Target: KilA-N DNA-binding domain-containing protein (Pseudomonadaceae): MSTVDPITFAGTETLSLRQLDELNGLPKGTNFRWFKVCEADLVERVDYFLLPADEHQELIDRLKADGRIYPSTRHLLLLTRRGYQQLRQRSLS

Starting antibody Fv (H: is VH, L: is VL, each numbered sequentially from its first residue): VH: EVQLQQSGAELVRPGALVKLSCKASGFTFTKYIMHWVKQRPEQGLELIGWIVARDSYTIYDPKFQDKASITADTSSNTAYLQLSSLTSEDTAVYYCARDGDKNNLYWGQGTTLTVSS VL: DIKMTQSPSSMSASLGESVTITCKASRDLLNYLSWYQQKPWKSPKTLIYYAKKLDDGVPSRFSGSGSGQDYSLTISSLESDDTATYYCLQIYLLLLTFGSGTKLELK

Predicted complex (target, then binder):
């Protein structure tokens, strides 16, 4: 059983793409590719947050430093519980 | 173009129930959040709640939990606000507003509700 | 929830003057704050989003400033068309909260 340290944003517990890839034992980039396939069916601020680098650089730098996101991250994508459940459902079909 | 067309003014008696509508066009109805907002003269703007139309995921401000019911119909691209047990405190203008991609709201024209004995 | 304190509640100013309206939040909004203009019998119209970004078609005499818990809207070179009520809005949480409004009248 894996444990993760979620990222709280806008009063919501979220997981990064790295946390989701690692929690599920998946290669880097797997959940990003699934997100891109499903993005049209997801609702921003409910299913995910897309945080631009130019507006959130301090948070991005901190999360890189503590290993919760990939070092290559430019714009931060955070998935809510609802969002990754939607992602998994659509990736299995 | 993005449009939110709200239903016409309502005059109702205390204790009644009313259902207001907000028809969306010019965008993918299921991709956005729809808010309902109450405005009374001298009272400013208050959030009632919001819905994601795709699966009717709905959240209410606690002040409106027992007053309001928010629904959506994806076949008609219409969101609804139902208000029950109406009192004079419910006399207001009600707006629907789409939560946009710039953390910015796109507003309907408003519906005036008057509760009068 | 997030409490928004907007001031002043009303103000008068002359054409060509500059005015500043303030909004204080009960917590850090991370710049998730917007400014709206509302004229009588009309729905609100966006002026500023993300604290400082001007919405399309809004005159550059409107500007937003601030961060954290403290934000301001400045209207420079006031014109008669600026007579309206102005609201701040926190959009950090989906349970939105509005400032109480500032009614601006020109002398």
């Amino acid at each position: 059983m894996s444990t993760v340290d979620p990222i709280t944003f806008a009063g919501t517990e979220t997981l990064s793409l790295r946390q989701l890839d690692e929690l599920n034992g998946l290669p880097k980039g797997t959940n990003f590719r699934w997100f891109k396939v499903c993005e049209a069916d997801l609702v921003e601020r409910v299913d995910y947050f897309l945080l631009p680098a130019d507006e959130h650089q301090e948070l991005i730098d901190r999360l890189k430093a503590d290993g919760r996101i990939y070092p290559s991250t430019r714009h931060l994508l955070l998935l809510t519980r609802r969002g990754y459940q939607q992602l998994r459902q659509r990736s299995l079909s | 173009e993005v449009q939110l067309q709200q239903s016409g003014a309502e005059l109702v008696r205390p204790g009644a129930l009313v259902k207001l509508s907000c028809k969306a066009s010019g965008f993918t109805f299921t991709k956005y959040i729809m808010h309902w907002v109450k405005q009374r003269p001298e009272q400013g703007l208050e959030l009632i709640g919001w819905i994601v139309a795709r699966d009717s995921y709905t959240i209410y401000d606690p002040k409106f939990q027992d007053k309001a019911s928010i629904t959506a119909d994806t076949s008609s691209n219409t969101a609804y606000l139902q208000l029950s047990s109406l009192t004079s405190e419910d006399t207001a203008v009600y707006y629907c507003a789409r939560d946009g991609d710039k953390n910015n709201l796109y507003w309907g024209q408003g519906t005036t509700l008057t509760v009068s004995s | 929830d997030i409490k928004m304190t907007q001031s002043p509640s009303s103000m008068s100013a002359s054409l060509g003057e500059s005015v500043t309206i303030t909004c204080k939040a009960s917590r850090d909004l991370l710049n998730y704050l917007s400014w709206y203009q509302q004229k009588p019998w009309k729905s609100p119209k966006t002026l500023i989003y993300y604290a400082k970004k001007l919405d399309d078609g809004v005159p550059s005499r409107f500007s937003g400033s601030g961060s954290g818990q403290d934000y301001s809207l400045t209207i420079s070179s006031l014109e008669s068309d600026d007579t309206a009520t102005y609201y701040c809005l926190q959009i950090y949480l989906l349970l939105l909260t509005f400032g109480s409004g500032t009614k601006l009248e020109l002398k």

None of these antibodies has been made or tested; the structures and the effects on binding are all computed predictions.

### Step 1

The first mutation set is H:D55Q + H:Y57Q + H:D99E. In the starting design, H:Asp55 and H:Tyr57 sit in CDR-H2: the aspartate forms a salt bridge with target Arg82, and the tyrosine lies against target Val46 and Arg82. H:Asp99, in CDR-H3, forms a salt bridge with target Arg45.

The set is predicted to be strongly damaging, so the starting design remains the running best. H:Glu99 keeps the Arg45 salt bridge, and H:Gln57 hydrogen-bonds to Arg82 but loses Val46. H:Gln55 makes only slight contact with Arg82 and Gln86. A likely factor is that glutamine has no negative charge to offer Arg82, though the three changes are not separated.

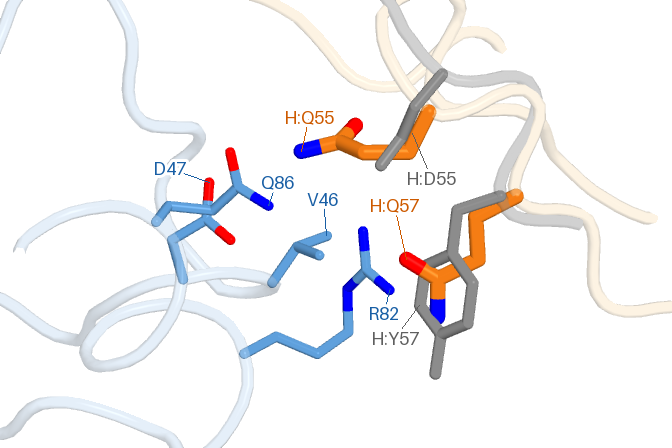
Close-up of H:Y57Q and H:D55Q with target Val46, Asp47, Arg82 and Gln86; old side chains are gray, new ones orange and target residues blue. Throughout, dashed lines are the polar contacts of just the one model drawn; the text goes by what most predictions agree on, which may be fewer bonds.

### Step 2

Next comes H:K31T + H:D55L + H:D99T. H:Lys31, in CDR-H1, hydrogen-bonds to the backbone of target Glu39 and Leu42 and rests against Leu42. The two aspartates hold their salt bridges to Arg82 and Arg45.

This combination is predicted to be strongly damaging and is dropped. The model does not settle on a reliable binding arrangement, so there are no new contacts to read. All three replacements are uncharged, and losing both acids that face target arginines may well matter.

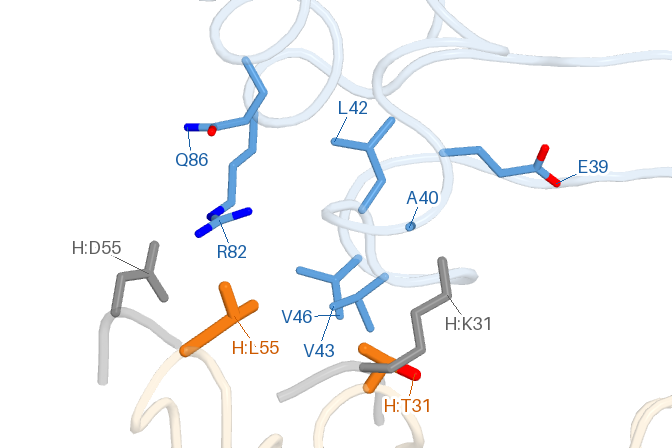
Close-up of H:K31T and H:D55L with target Glu39, Ala40, Leu42, Val43, Val46, Arg82 and Gln86.

### Step 3

H:Y32R + H:Y57K is tried on the same starting design. H:Tyr32, in CDR-H1, only grazes target Val43, while H:Tyr57 covers Val46 and Arg82.

The pair is predicted to be damaging, and the running best stands. H:Arg32 has no lasting target contact, and H:Lys57 keeps only a slight one with Arg82. Nearby, H:Trp50 and H:Val52 lose their contact with Val46, although L:Tyr32 gains packing against His56. Lysine probably suits position 57 poorly because it replaces an aromatic ring with a positive charge beside an arginine.

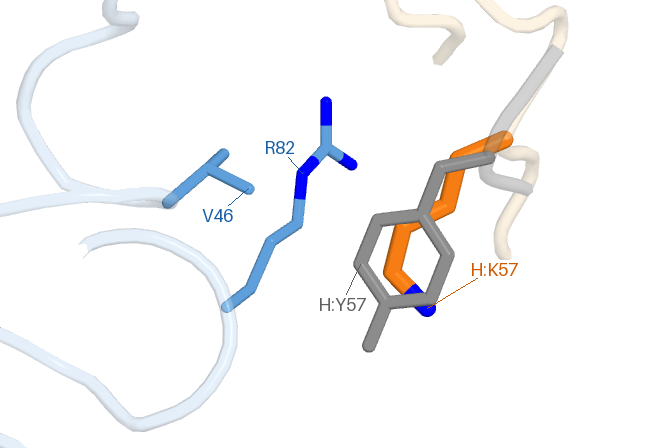
Close-up of H:Y57K with target Val46 and Arg82.

### Step 4

The mutations are H:T30I + H:D55Y + L:L96Q. H:Thr30 (CDR-H1) has a slight contact with Val43, and L:Leu96 (CDR-L3) has a similarly slight one with Arg45. H:Asp55 again brings the salt bridge to Arg82.

The prediction is strongly damaging; nothing is carried forward. No trustworthy pose emerges, so the contacts cannot explain the result. Tyrosine at H:55 is aromatic but uncharged, and the missing partner for Arg82 is a plausible contributor.

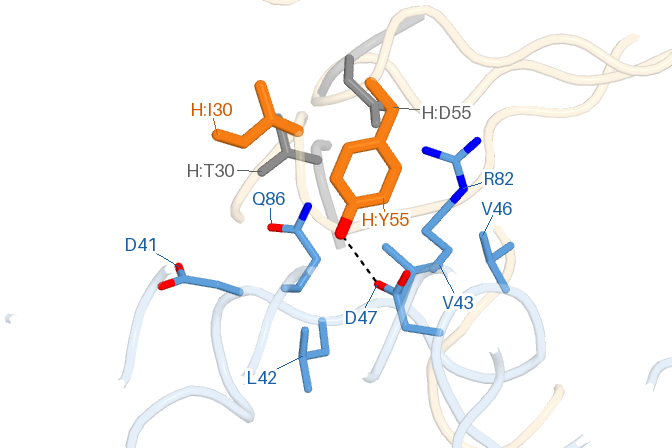
Close-up of H:D55Y and H:T30I with target Asp41, Leu42, Val43, Val46, Asp47, Arg82 and Gln86.

### Step 5

Here the set is H:R54K + H:N103S + L:Y32E. H:Arg54 (CDR-H2) hydrogen-bonds to the backbone of target Asp41 and forms a salt bridge with Asp47, despite lying near Arg82 and Arg90. H:Asn103 (CDR-H3) lightly touches Arg45. L:Tyr32 (CDR-L1) packs against Phe9 and hydrogen-bonds to His56.

The mutations are predicted to be damaging, and the running best is unchanged. H:Lys54 keeps the Asp41 bond but not the Asp47 salt bridge, H:Ser103 loses its contact, and L:Glu32 retains both of its partners. H:Lys31, H:Ile33 and H:Trp50 also give up some hydrophobic packing. These losses may outweigh new contacts to Tyr48, Pro52 and His56, but no single mutation can be blamed.

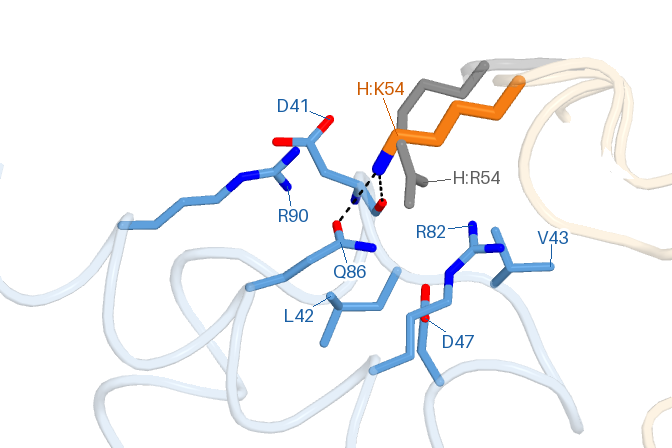
Close-up of H:R54K with target Asp41, Leu42, Val43, Asp47, Arg82, Gln86 and Arg90.

### Step 6

H:I33A + L:I91D + L:L94E follows. H:Ile33 (CDR-H1) fills space against target Val43 and Val46. In CDR-L3, L:Ile91 makes a hydrogen bond to Arg45 through its own backbone, and L:Leu94 lies against the same arginine.

This set is predicted to be strongly damaging and goes no further. The model again finds no dependable pose. Alanine is smaller than isoleucine and would cover the valines less well, which is one possible reason; the two new acids near Arg45 do not rescue the design.

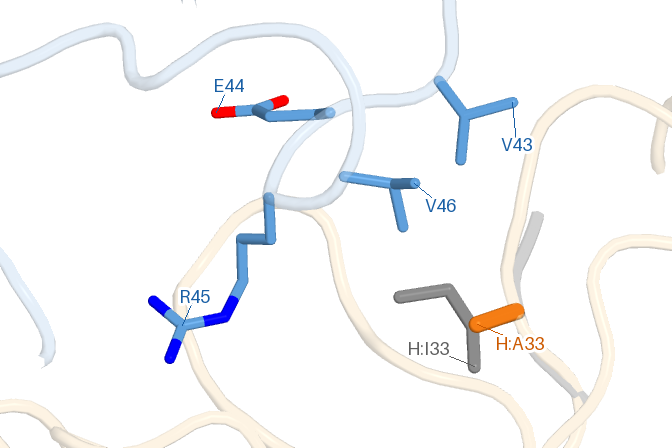
Close-up of H:I33A with target Val43, Glu44, Arg45 and Val46.

### Step 7

Two conservative-looking mutations are paired: H:D55E + L:Y32F. The first keeps the charge that faces Arg82; the second keeps the ring against Phe9 but removes the hydroxyl from a residue that hydrogen-bonds to His56.

Together they are predicted to be strongly damaging, leaving the starting design in place. With no reliable pose, the cause stays open. Phenylalanine's inability to make the His56 hydrogen bond is a candidate.

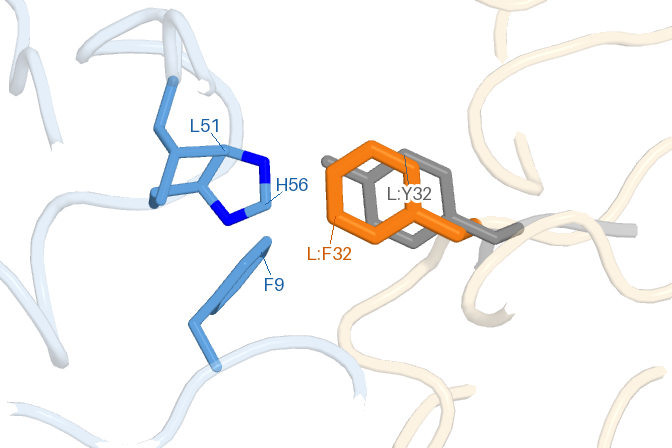
Close-up of L:Y32F with target Phe9, Leu51 and His56.

### Step 8

The light chain takes L:Y32R + L:Y92E. L:Tyr32 contacts Phe9 and His56, while L:Tyr92 (CDR-L3) packs against Phe9 and Ala10 and hydrogen-bonds to the Ala10 backbone.

The outcome is predicted to be damaging, so both tyrosines stay. L:Arg32 still lies on Phe9 but loses the His56 bond and comes near Arg45, a like charge. L:Glu92 keeps Ala10 and loses Phe9. L:Lys53 gains a salt bridge with target Asp54, which does not compensate. Exchanging two aromatic rings for charged chains beside Phe9 is the likely problem.

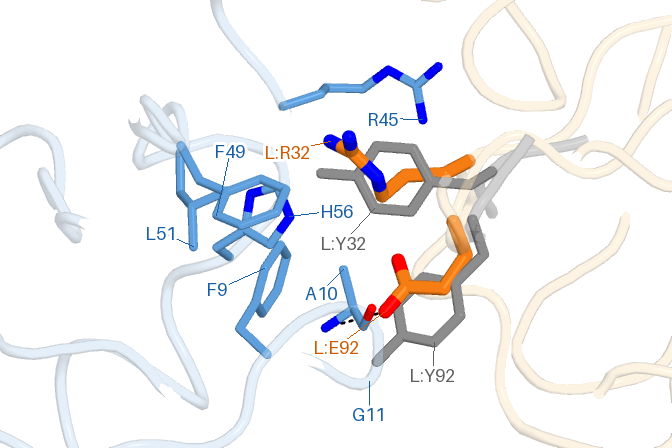
Close-up of L:Y32R and L:Y92E with target Phe9, Ala10, Gly11, Arg45, Phe49, Leu51 and His56.

### Step 9

H:V52W + L:I91Y + L:Y92L is next. H:Val52 (CDR-H2) nestles against Val43 and Val46, L:Ile91 holds Arg45 by its backbone, and L:Tyr92 contacts Phe9 and Ala10.

The prediction is strongly damaging, and the running best survives. No confident arrangement is available for comparison. Tryptophan is much larger than valine and may not fit where H:Val52 sits, but this remains a guess with three positions altered.

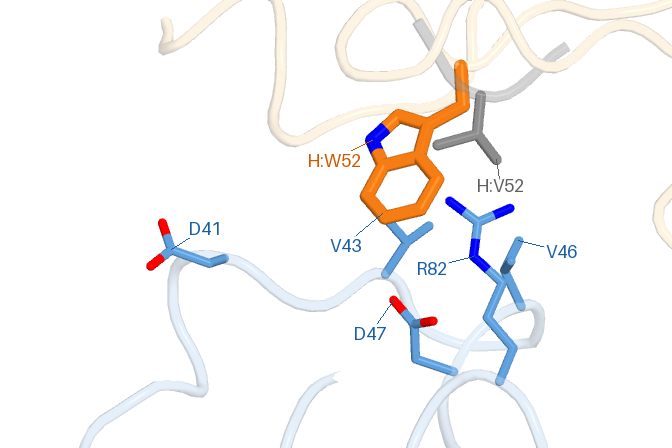
Close-up of H:V52W with target Asp41, Val43, Val46, Asp47 and Arg82.

### Step 10

Attention moves to CDR-L2 with L:Y50E + L:K53G. Both old residues meet target Glu55: L:Tyr50 packs against it and hydrogen-bonds to its backbone, and L:Lys53 forms a salt bridge with it.

The pair is predicted to be damaging and is not kept. L:Glu50 now places a negative charge near Glu55, and L:Gly53 has no lasting contact. Like-charge repulsion and the lost salt bridge together offer a reasonable explanation.

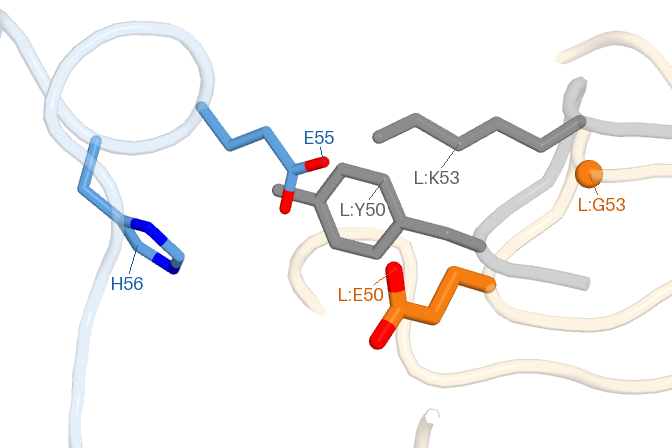
Close-up of L:Y50E and L:K53G with target Glu55 and His56.

### Step 11

The same two positions change again, to L:Y50F + L:K53Y. The starting contacts are those just described: tyrosine and lysine, both engaged with Glu55.

This pair is predicted to be advantageous, and the design becomes the running best. L:Phe50 keeps its packing on Glu55 without the hydrogen bond, while L:Tyr53 both packs against Glu55 and hydrogen-bonds to it. Tyrosine can apparently replace lysine's charge with polar and aromatic contact, though the two mutations are not tested apart.

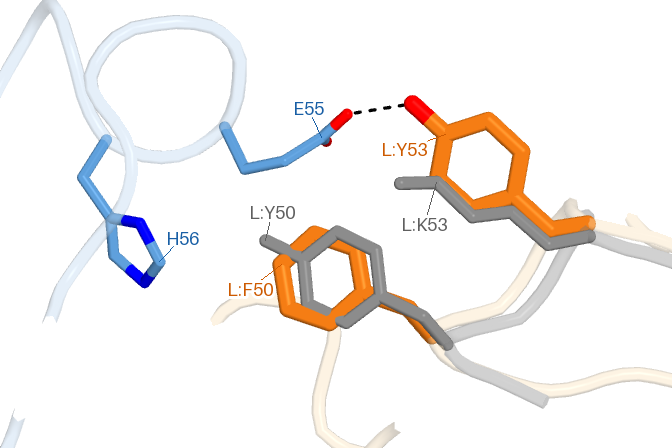
Close-up of L:Y50F and L:K53Y with target Glu55 and His56.

### Step 12

On this new background, the mutations are H:N103Y + L:K52H + L:L94Q. H:Asn103 has only a slight contact with Arg45. L:Lys52 (CDR-L2) forms a salt bridge with Glu55, and L:Leu94 packs against Arg45.

The set is predicted to be advantageous and is carried forward. H:Tyr103 packs against Glu44, hydrogen-bonds to it, and also hydrogen-bonds to the Leu50 backbone. L:Gln94 hydrogen-bonds to the Arg45 backbone, whereas L:His52 retains only a faint contact with Glu55. The larger, aromatic yet polar tyrosine probably helps by reaching partners that asparagine misses; its share of the gain is not isolated.

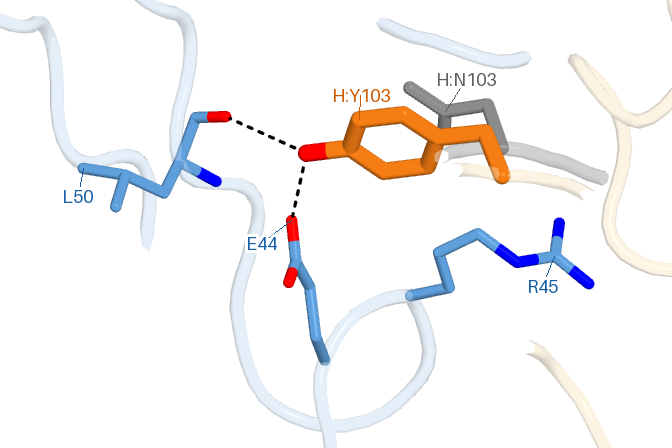
Close-up of H:N103Y with target Glu44, Arg45 and Leu50.

### Step 13

H:Y103N + L:F50Y + L:I91L restores two earlier residues and adds one new mutation. H:Tyr103 holds Glu44 and Leu50, L:Phe50 lies on Glu55, and L:Ile91 packs against Arg45 as well as bonding to it through its backbone.

The change is predicted to be strongly damaging, so the step 12 design stays. H:Asn103 falls back to a slight Arg45 contact. L:Tyr50 touches Pro52 and Glu55, and L:Leu91 keeps its backbone bond but loses its packing. The lost H:Tyr103 contacts are the clearest deficit, although three mutations share the result.

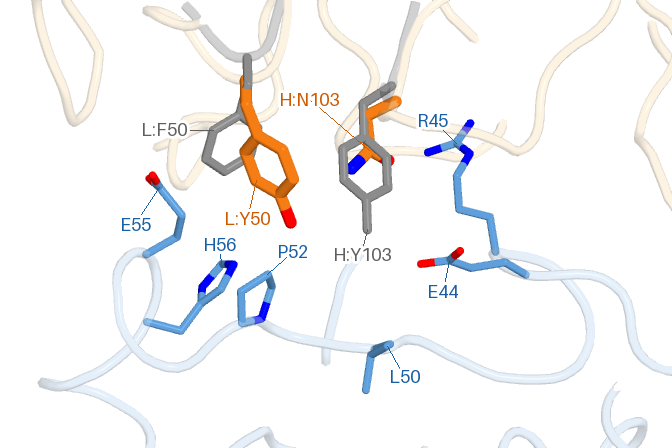
Close-up of L:F50Y and H:Y103N with target Glu44, Arg45, Leu50, Pro52, Glu55 and His56.

### Step 14

The pair is H:Y57F + L:Y92S. H:Tyr57 covers Val46 and Arg82; L:Tyr92 packs against Phe9 and Ala10 and hydrogen-bonds to the Ala10 backbone.

It is predicted to be strongly damaging, and the running best holds. H:Phe57 preserves both of its contacts, but L:Ser92 is left with a slight touch on Ala10. Serine is small and has no ring to lay against Phe9, which makes position 92 the likelier source of trouble.

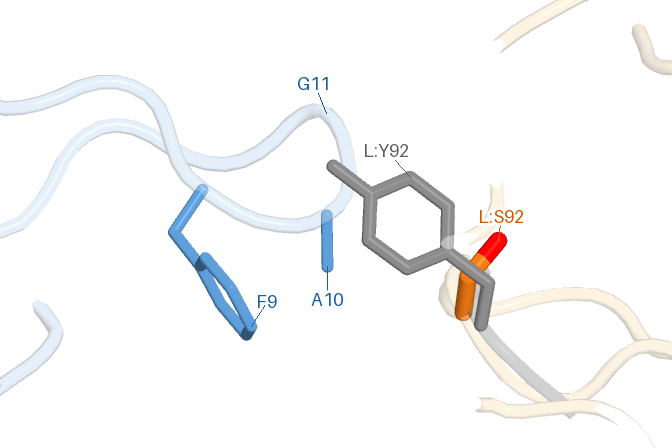
Close-up of L:Y92S with target Phe9, Ala10 and Gly11.

### Step 15

The mutations are H:K31N + H:D55E + L:Y32Q. H:Lys31 hydrogen-bonds to the backbone of Glu39 and Leu42, H:Asp55 pairs with Arg82, and L:Tyr32 packs against Phe9 and His56 while hydrogen-bonding to His56.

The set is predicted to be strongly damaging and is set aside. H:Glu55 keeps its salt bridge. H:Asn31 exchanges its two backbone partners for Ala40, and L:Gln32 only brushes Phe9 and His56. Losing the aromatic ring at L:32 is a probable contributor, with H:31 also in question.

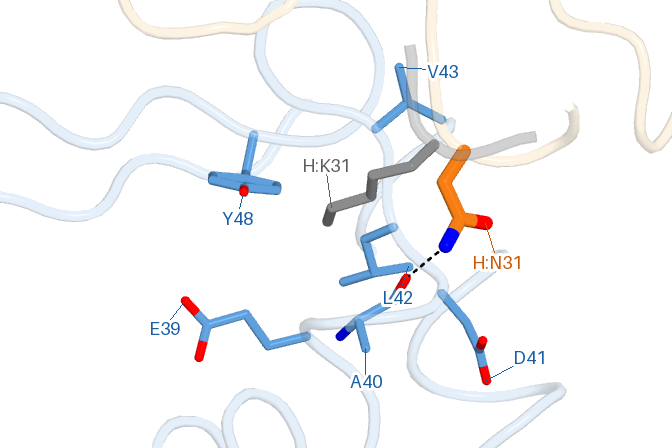
Close-up of H:K31N with target Glu39, Ala40, Asp41, Leu42, Val43 and Tyr48.

### Final design

The best design overall is the one from step 12, carrying L:Y50F + L:K53Y + H:N103Y + L:K52H + L:L94Q. It is predicted to be a large improvement on the start.

Final design: VH: EVQLQQSGAELVRPGALVKLSCKASGFTFTKYIMHWVKQRPEQGLELIGWIVARDSYTIYDPKFQDKASITADTSSNTAYLQLSSLTSEDTAVYYCARDGDKYNLYWGQGTTLTVSS VL: DIKMTQSPSSMSASLGESVTITCKASRDLLNYLSWYQQKPWKSPKTLIYFAHYLDDGVPSRFSGSGSGQDYSLTISSLESDDTATYYCLQIYLQLLTFGSGTKLELK

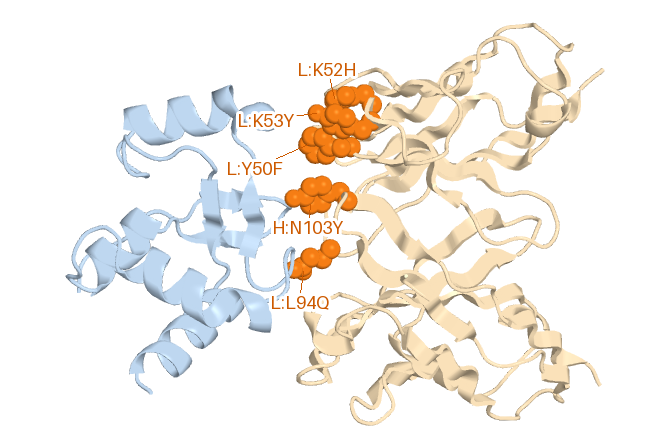
The whole final complex, with the target pale blue, the binder pale orange and the side chains that differ from the start shown as orange spheres.

### What this target wants from a binder

The predictions favor acids facing the target's arginines: H:Asp55 for Arg82 and H:Asp99 for Arg45. Uncharged replacements at either position appear only in losing sets. Glutamate can keep both salt bridges, yet its sets also fail, so charge alone may not be enough.

They favor compact hydrophobic residues at H:33 and H:52, beside Val43 and Val46, with H:Trp50 and H:Tyr57 adding cover. H:Lys31 and H:Arg54 reach backbone positions from Glu39 to Leu42, and no substitute tried at either has been part of a gain.

On the light chain, tyrosine is favored at L:32 and L:92, against Phe9, Ala10 and His56. Every replacement tried there belongs to a losing set, though always alongside other mutations. Near Glu55, an aromatic residue at L:50 and tyrosine at L:53 look suitable; glutamate at L:50 and glycine at L:53 are best avoided. Tyrosine at H:103 is favored for Glu44 and the Leu50 backbone, and glutamine at L:94 is compatible with the best design.